The target is a DNA transformation protein from Amaricoccus, or possibly one domain of it. The site is a largely helical surface where hydrophobic side chains lie among acidic ones, and the binder is a 119-residue nanobody.

Target sequence: MLGGMAKARPEILDYYAELFEPLGVVEARRLFGGWQLLLDGRGFAFVISDVLYFRTDPPLRSELEGEGSRPFAYSRKDGREISTKLMSAPEADVDDPDALRAWAVRALAVG

Starting nanobody: QVQLQESGGGLVQAGGSLRLSCAASGITDSIPTEAWYRQTPGKQRERIAIITINRITRYVDSVKGRFTISRDDAKNTMYLQMNSLIPEDTAVYYCNLLTVKKKTADQFWGRGTQVTVSS

Predicted complex (target, then binder):
């Protein structure tokens, strides 16, 4: 089956699942052209095109913007651009598991 | 300086009970998770019980129903109540905390306490 093999779970998901495992029980599920990460059934992050994004509220979004993070955004059919609450992990932190875990804790606290 | 001190280990007959304690000091940050691990010779350290960031207790199947993790916030102490012990529970038991500052998370480990279950 052509599509099934091309849509195999990316290896980077296993890396992030293991990285976040000290926080609890981590699951990943396919959602909207990407992969959602959940901890104890609560979504906190997404992997879209191999980029890790954290779920945010306005204070966390502002802090991540200050670290150089960008929102995941997409264009609607009518040309309108939708900017989501998902903010990329800071470039400086992508290779720092302790920093990523700290951001994940912040994302999990978002109501 | 965060310090963890485990106590309550020892020798017990199969079917018996022990309560492990993990007293924590020097903590100035939030503690999103607290856990117990165990390790037998020749095997990797295994997480057996955790209070997750969502404050949910989770256990591996081999201890579910027999072990209970709990916390006394006033004493900054975590416990593992171990009932219906079997020889396969023989291991070094470690307590673990994860703390979080604004930009980093740190894990801290106790020195471990031996639990030996005789038949």
């Amino acid at each position: 089956m052509l599509g099934g093999m091309a849509k195999a779970r990316p290896e980077i998901l296993d890396y992030y699942a293991e990285l976040f495992e000290p926080l609890g029980v981590v699951e990943a599920r396919r959602l909207f052209g990407g992969w959602q990460l959940l901890l104890d059934g609560r979504g906190f992050a997404f992997v879209i095109s191999d980029v890790l994004y954290f779920r945010t509220d306005p204070p966390l979004r502002s802090e991540l913007e200050g670290e150089g993070s960008r929102p995941f955004a997409y264009s609607r059919k009518d040309g309108r651009e939708i900017s989501t609450k998902l903010m990329s992990a800071p470039e400086a932190d992508v290779d720092d598991p302790d920093a990523l875990r700290a951001w994940a804790v912040r994302a999990l606290a978002v109501g | 300086q965060v310090q963890l001190q485990e106590s309550g280990g020892g020798l017990v007959q199969a079917g018996g009970s022990l309560r492990l304690s993990c007293a924590a000091s020097g903590i100035t940050d939030s503690i999103p998770t607290e856990a117990w691990y165990r390790q037998t010779p020749g095997k990797q350290r295994e997480r057996i019980a955790i209070i997750t960031i969502n404050r949910i207790t989770r256990y591996v199947d081999s201890v579910k129903g027999r072990f209970t993790i709990s916390r006394d916030d006033a004493k900054n102490t975590m416990y593992l109540q171990m009932n219906s012990l079997i020889p396969e529970d023989t291991a070094v038991y470690y307590c673990n905390l994860l703390t979080v500052k604004k930009k980093t998370a740190d894990q801290f480990w106790g020195r471990g306490t031996q639990v030996t279950v005789s038949s």

Numbering runs sequentially along each chain, without an antibody scheme, and mutations always refer to the nanobody. All structures here are computer models, and every effect on binding is predicted from them rather than measured.

At the start, which serves as the first working design, CDR1 and CDR2 cover target L23, D40 and V105. CDR3 reaches target E67 and D98, and framework R47 pairs with target E21.

The first candidate is N54->I + R58->N + V100->I. In CDR2, N54 hydrogen-bonds to target D40 and the L39 backbone, and R58 forms a salt bridge with that aspartate. In CDR3, V100 rests on target A102 and V105. The predicted effect is negative. I54 only leans on target D40, N58 on V25 and I100 on V105. Lost polar bonds may be responsible, though the mutations cannot be separated.

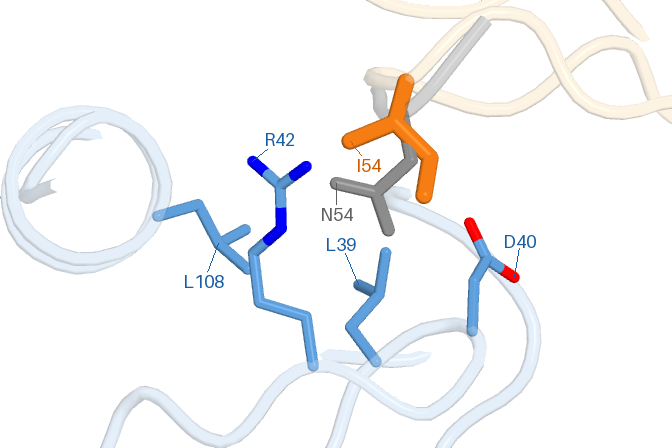
N54->I near target L39, D40, R42 and L108, with the old side chain gray, the new one orange and target residues blue. In every panel, a dashed line is a polar contact in that particular model; some don't hold up in repeat predictions, and the text doesn't count them.

Next is I53->V + K102->R + A105->S. I53 shares a backbone hydrogen bond with target L23 and touches V105 and L108. K102 only grazes the target, while A105 bonds backbone to backbone with target D98 and touches R101. The modelled interface improves, and this becomes the working design. V53 adds packing on target L23, R102 forms a salt bridge with E63, and S105 adds a hydrogen bond to the D98 backbone. Any of these could contribute.

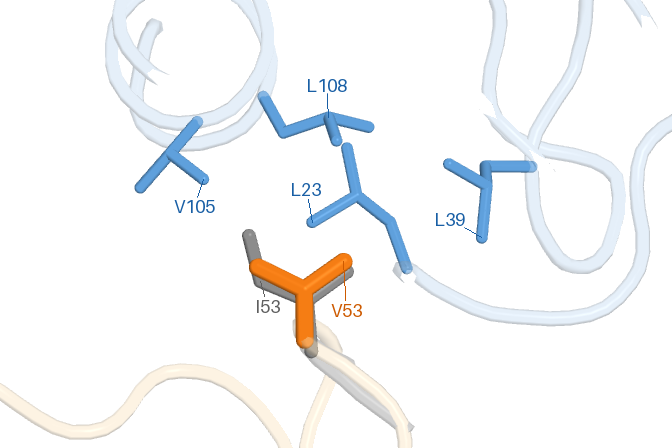
I53->V near target L23, L39, V105 and L108.

T52->S + I56->G + R102->Y + K103->R alters two loops. T52 and I56 both contact target D40, the threonine through a hydrogen bond, while R102 and K103 pair with target E63 and E67 respectively. The set is predicted to be helpful and is carried forward. S52 keeps the hydrogen bond, and G56 makes no lasting contact. Y102 lies against target E63 and W103 and hydrogen-bonds to E67. R103 touches target W103 and bridges both E67 and D93, a plausible gain from its broad guanidinium group.

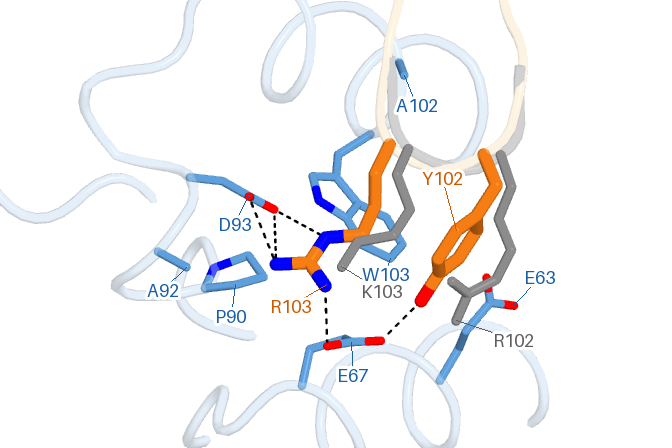
K103->R and R102->Y near target E63, E67, D93 and W103.

R103->T replaces that bridging arginine alone. It is expected to hurt badly. Threonine scarcely reaches the target, and neighbouring Y102 also loses its hold on target E67 and W103. A long cation here seems to secure this part of CDR3.

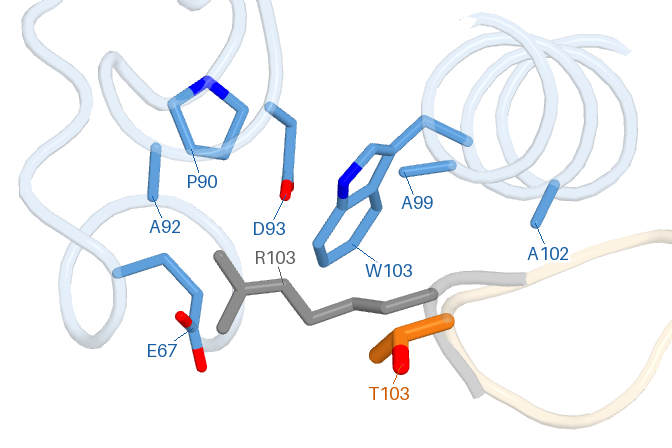
R103->T near target E67, D93 and W103.

R58->Y changes a residue that lies across target V25 and D40 and forms a salt bridge with the latter. The mutation is predicted to be harmless but brings no gain, so R58 stays. Tyrosine keeps the packing without the charge, suggesting that the salt bridge is dispensable.

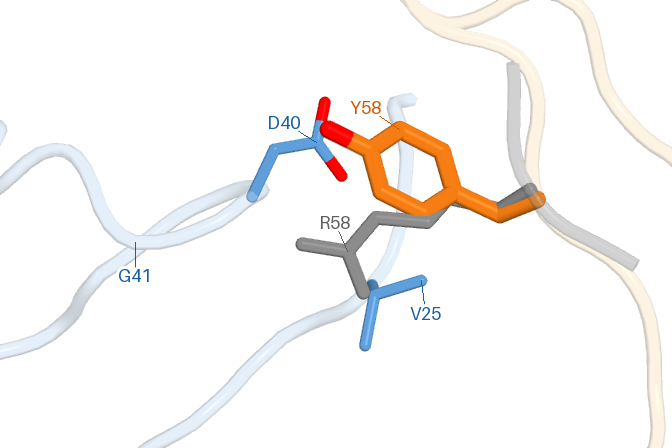
R58->Y near target V25, D40 and G41.

In V53->L + N54->Y + V100->M + Y102->H, both valines start on target V105, with V53 also on L108. N54 contacts target L39 and R42, and Y102 contacts E63, E67 and W103. The modelled interface deteriorates sharply. L53 has no stable contact and H102 very little, although Y54 finds target L108 and M100 covers A102 and V105. Larger CDR2 side chains may fit poorly, and losing the tyrosine at 102 may add to the cost.

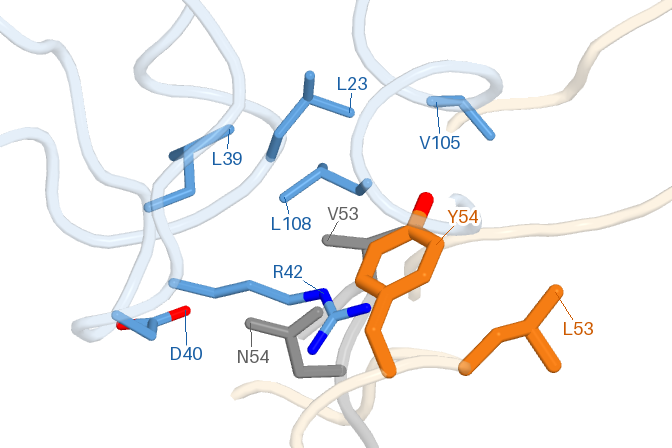
N54->Y and V53->L near target L23, L39, R42 and L108.

The next candidate is T33->S + T104->R + S105->A. T33 in CDR1 touches target L23 and hydrogen-bonds to the P22 backbone. T104 makes little contact, and S105 holds target D98. The predicted effect is negative. S33 keeps the threonine's contacts and R104 gains a salt bridge with target D98, but A105 lacks the serine's extra hydrogen bond, and N54 and Y102 each lose one. The new charge pair apparently does not compensate.

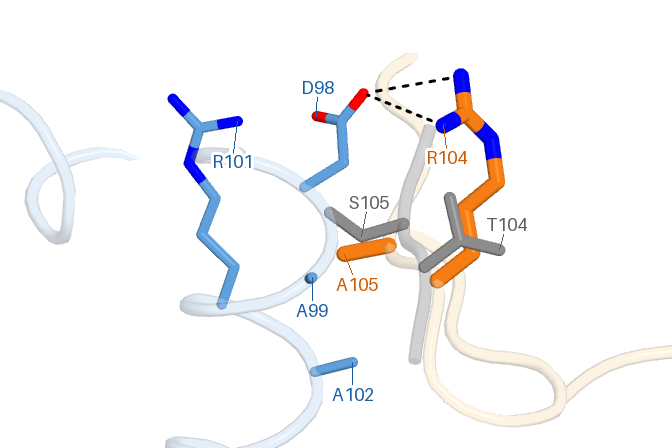
S105->A and T104->R near target D98, A99, R101 and A102.

N54->D + V100->N + T104->I + S105->Y replaces residues that contact target L39 and R42, V105, almost nothing, and D98, respectively. It is predicted to be very harmful. No reliable binding pose emerges, so contacts cannot explain the result. An acid near target D40 and a bulky ring at binder position 105 are both possible causes.

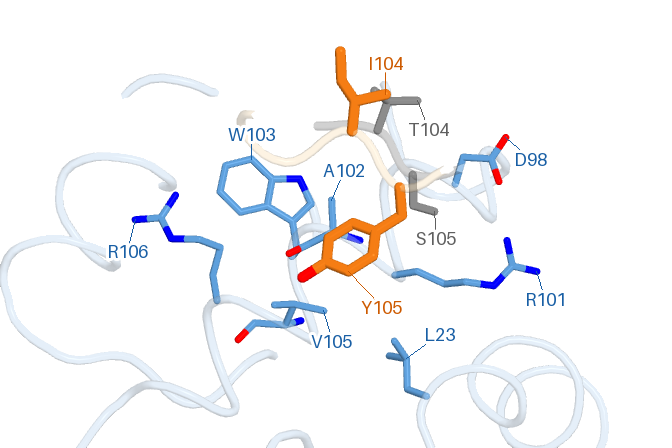
S105->Y and T104->I, overlaid on the working design's pose, near target D98, R101, A102 and W103.

T28->S affects a CDR1 residue with no consistent target contact. The modelled interface is essentially unchanged, and T28 stays. Serine also remains clear of the target, which probably explains the indifference.

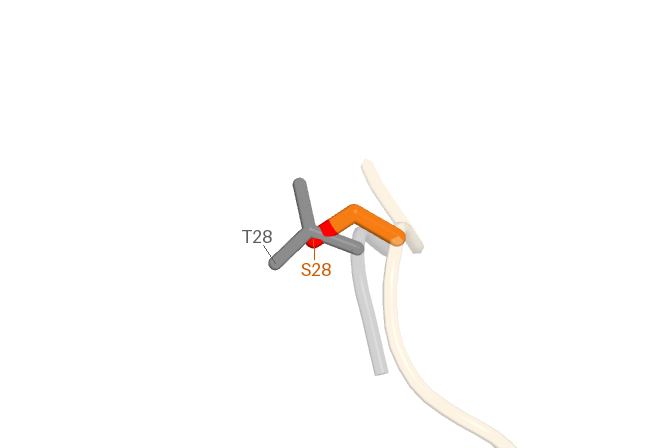
T28->S, with no target residue close enough to draw.

R58->K returns to the arginine over target V25 and D40. The predicted effect is neutral, and the mutation is not kept. Like tyrosine, lysine packs on both residues without a salt bridge, so covering them seems to be enough.

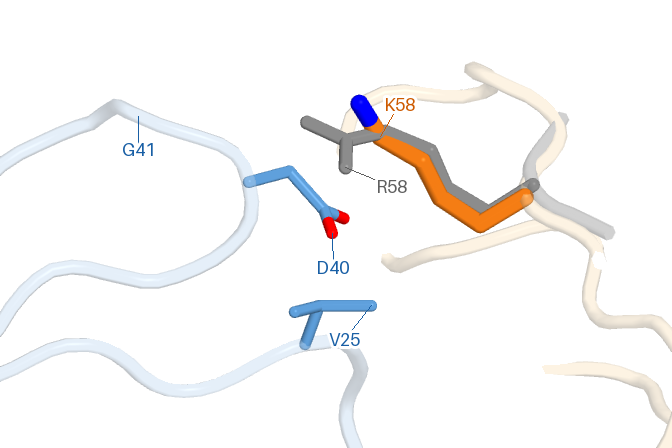
R58->K near target V25, D40 and G41.

T33->I + Y102->F + S105->N removes the hydroxyls of three residues that hydrogen-bond to target P22, E67 and D98, respectively. Together they are expected to hurt severely. I33 retains only target L23 and F102 only W103, while N105 bonds to target R101 but loses the backbone-to-backbone bond with D98. Any of these losses may matter.

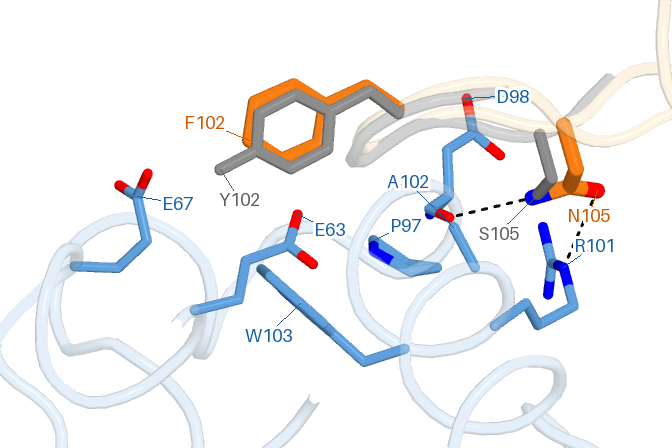
S105->N and Y102->F near target E63, E67, D98, R101 and W103.

S105->N alone replaces the serine seated against target D98. The predicted effect is strongly negative, enough that it could account for the previous result. Asparagine again gains a hydrogen bond to target R101 and loses the backbone pairing that both alanine and serine allow. A small side chain probably lets the two main chains approach.

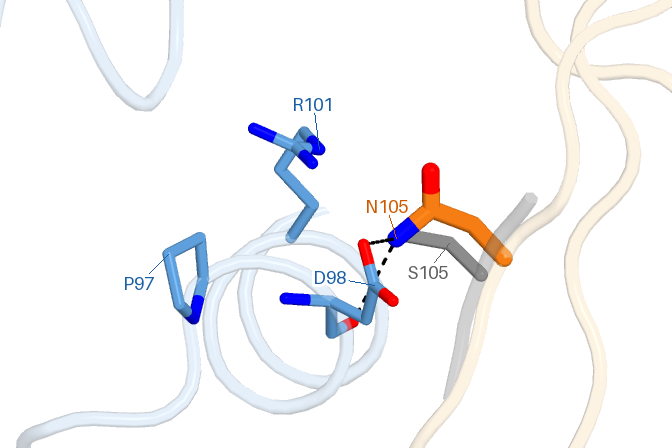
S105->N near target P97, D98 and R101.

V53->T + R103->H + S105->R alters the contacts with target V105 and L108, with E67, D93 and W103, and with D98. The modelled interface deteriorates greatly, leaving no dependable pose to inspect. The result is consistent with the single mutations at binder positions 103 and 105.

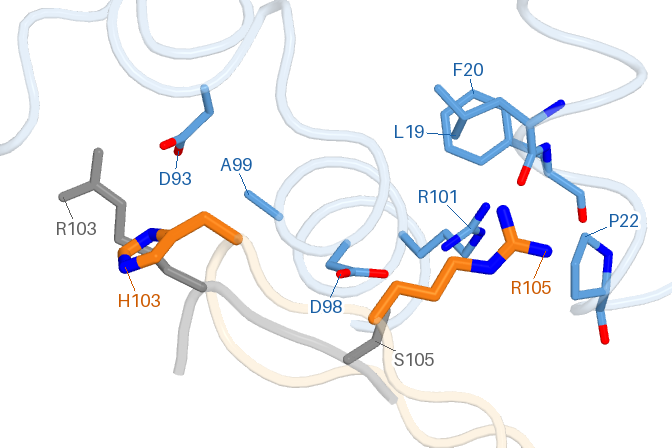
R103->H and S105->R, overlaid on the working design's pose, near target D93, D98, A99 and R101.

Y102->S removes the ring lying on target E63 and W103 and bonding to E67. This is predicted to be harmful. Serine only brushes target A102, presumably because it is too short to deliver its hydroxyl to the glutamate.

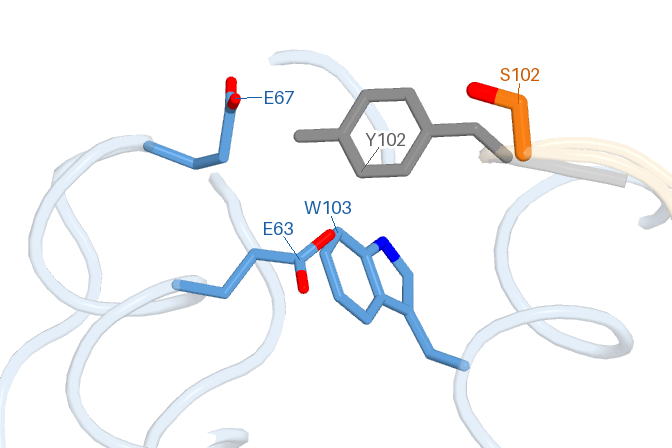
Y102->S near target E63, E67 and W103.

T33->A trims the residue that touches target L23 and bonds to the P22 backbone. It is expected to help and joins the working design. A33 loses the hydrogen bond, but binder P32 now packs on target L23, and S52 and R55 bond to that leucine's backbone. The smaller residue may let the loops settle closer, outweighing other losses such as R47's salt bridge with target E21 and S52's bond to D40.

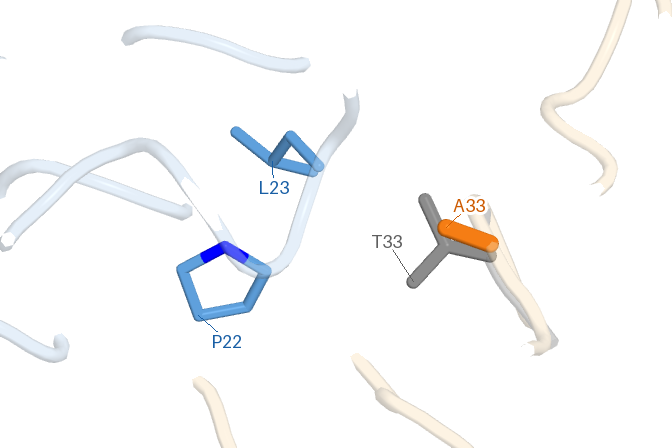
T33->A near target P22 and L23.

In N54->I + R58->N + Y102->R, N54 by now only skims target R42, R58 holds V25 and D40, and Y102 bonds to E67. The predicted effect is negative. I54 gains broad packing, N58 hydrogen-bonds to target D40, and R102 pairs with E63 and E67. However, binder P32 leaves target L23 and V105, and S52 loses its bond to the L23 backbone, which may offset those gains.

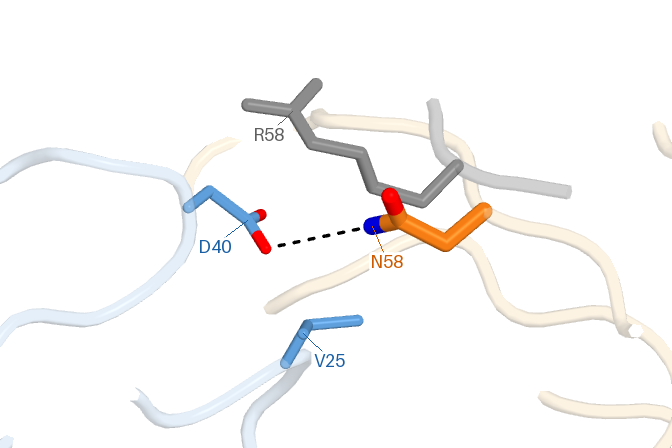
R58->N near target V25 and D40.

The best design overall carries T33->A + T52->S + I53->V + I56->G + K102->Y + K103->R + A105->S. Its modelled interface is confident and much improved over the start.

Final nanobody: QVQLQESGGGLVQAGGSLRLSCAASGITDSIPAEAWYRQTPGKQRERIAIISVNRGTRYVDSVKGRFTISRDDAKNTMYLQMNSLIPEDTAVYYCNLLTVKYRTSDQFWGRGTQVTVSS

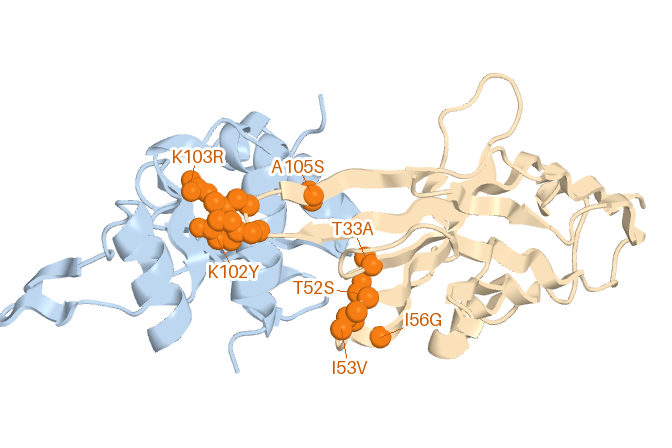
The final complex, with the target pale blue, the binder pale orange and side chains that differ from the start as orange spheres.

Against this target, the predictions favor arginine at binder position 103 to bridge target E67 and D93, and tyrosine at 102 to reach E67. Binder position 105 needs a small side chain, here serine, that allows backbone pairing with target D98. Around target L23, they favor alanine at binder position 33, with P32 and L98 packing on the leucine and S52 and R55 bonding to its backbone. Binder position 58 accepts arginine, lysine or tyrosine over target V25 and D40. The changes to avoid are shortening binder residues 102 or 103, enlarging 105, and adding charge pairs at the expense of close backbone contacts.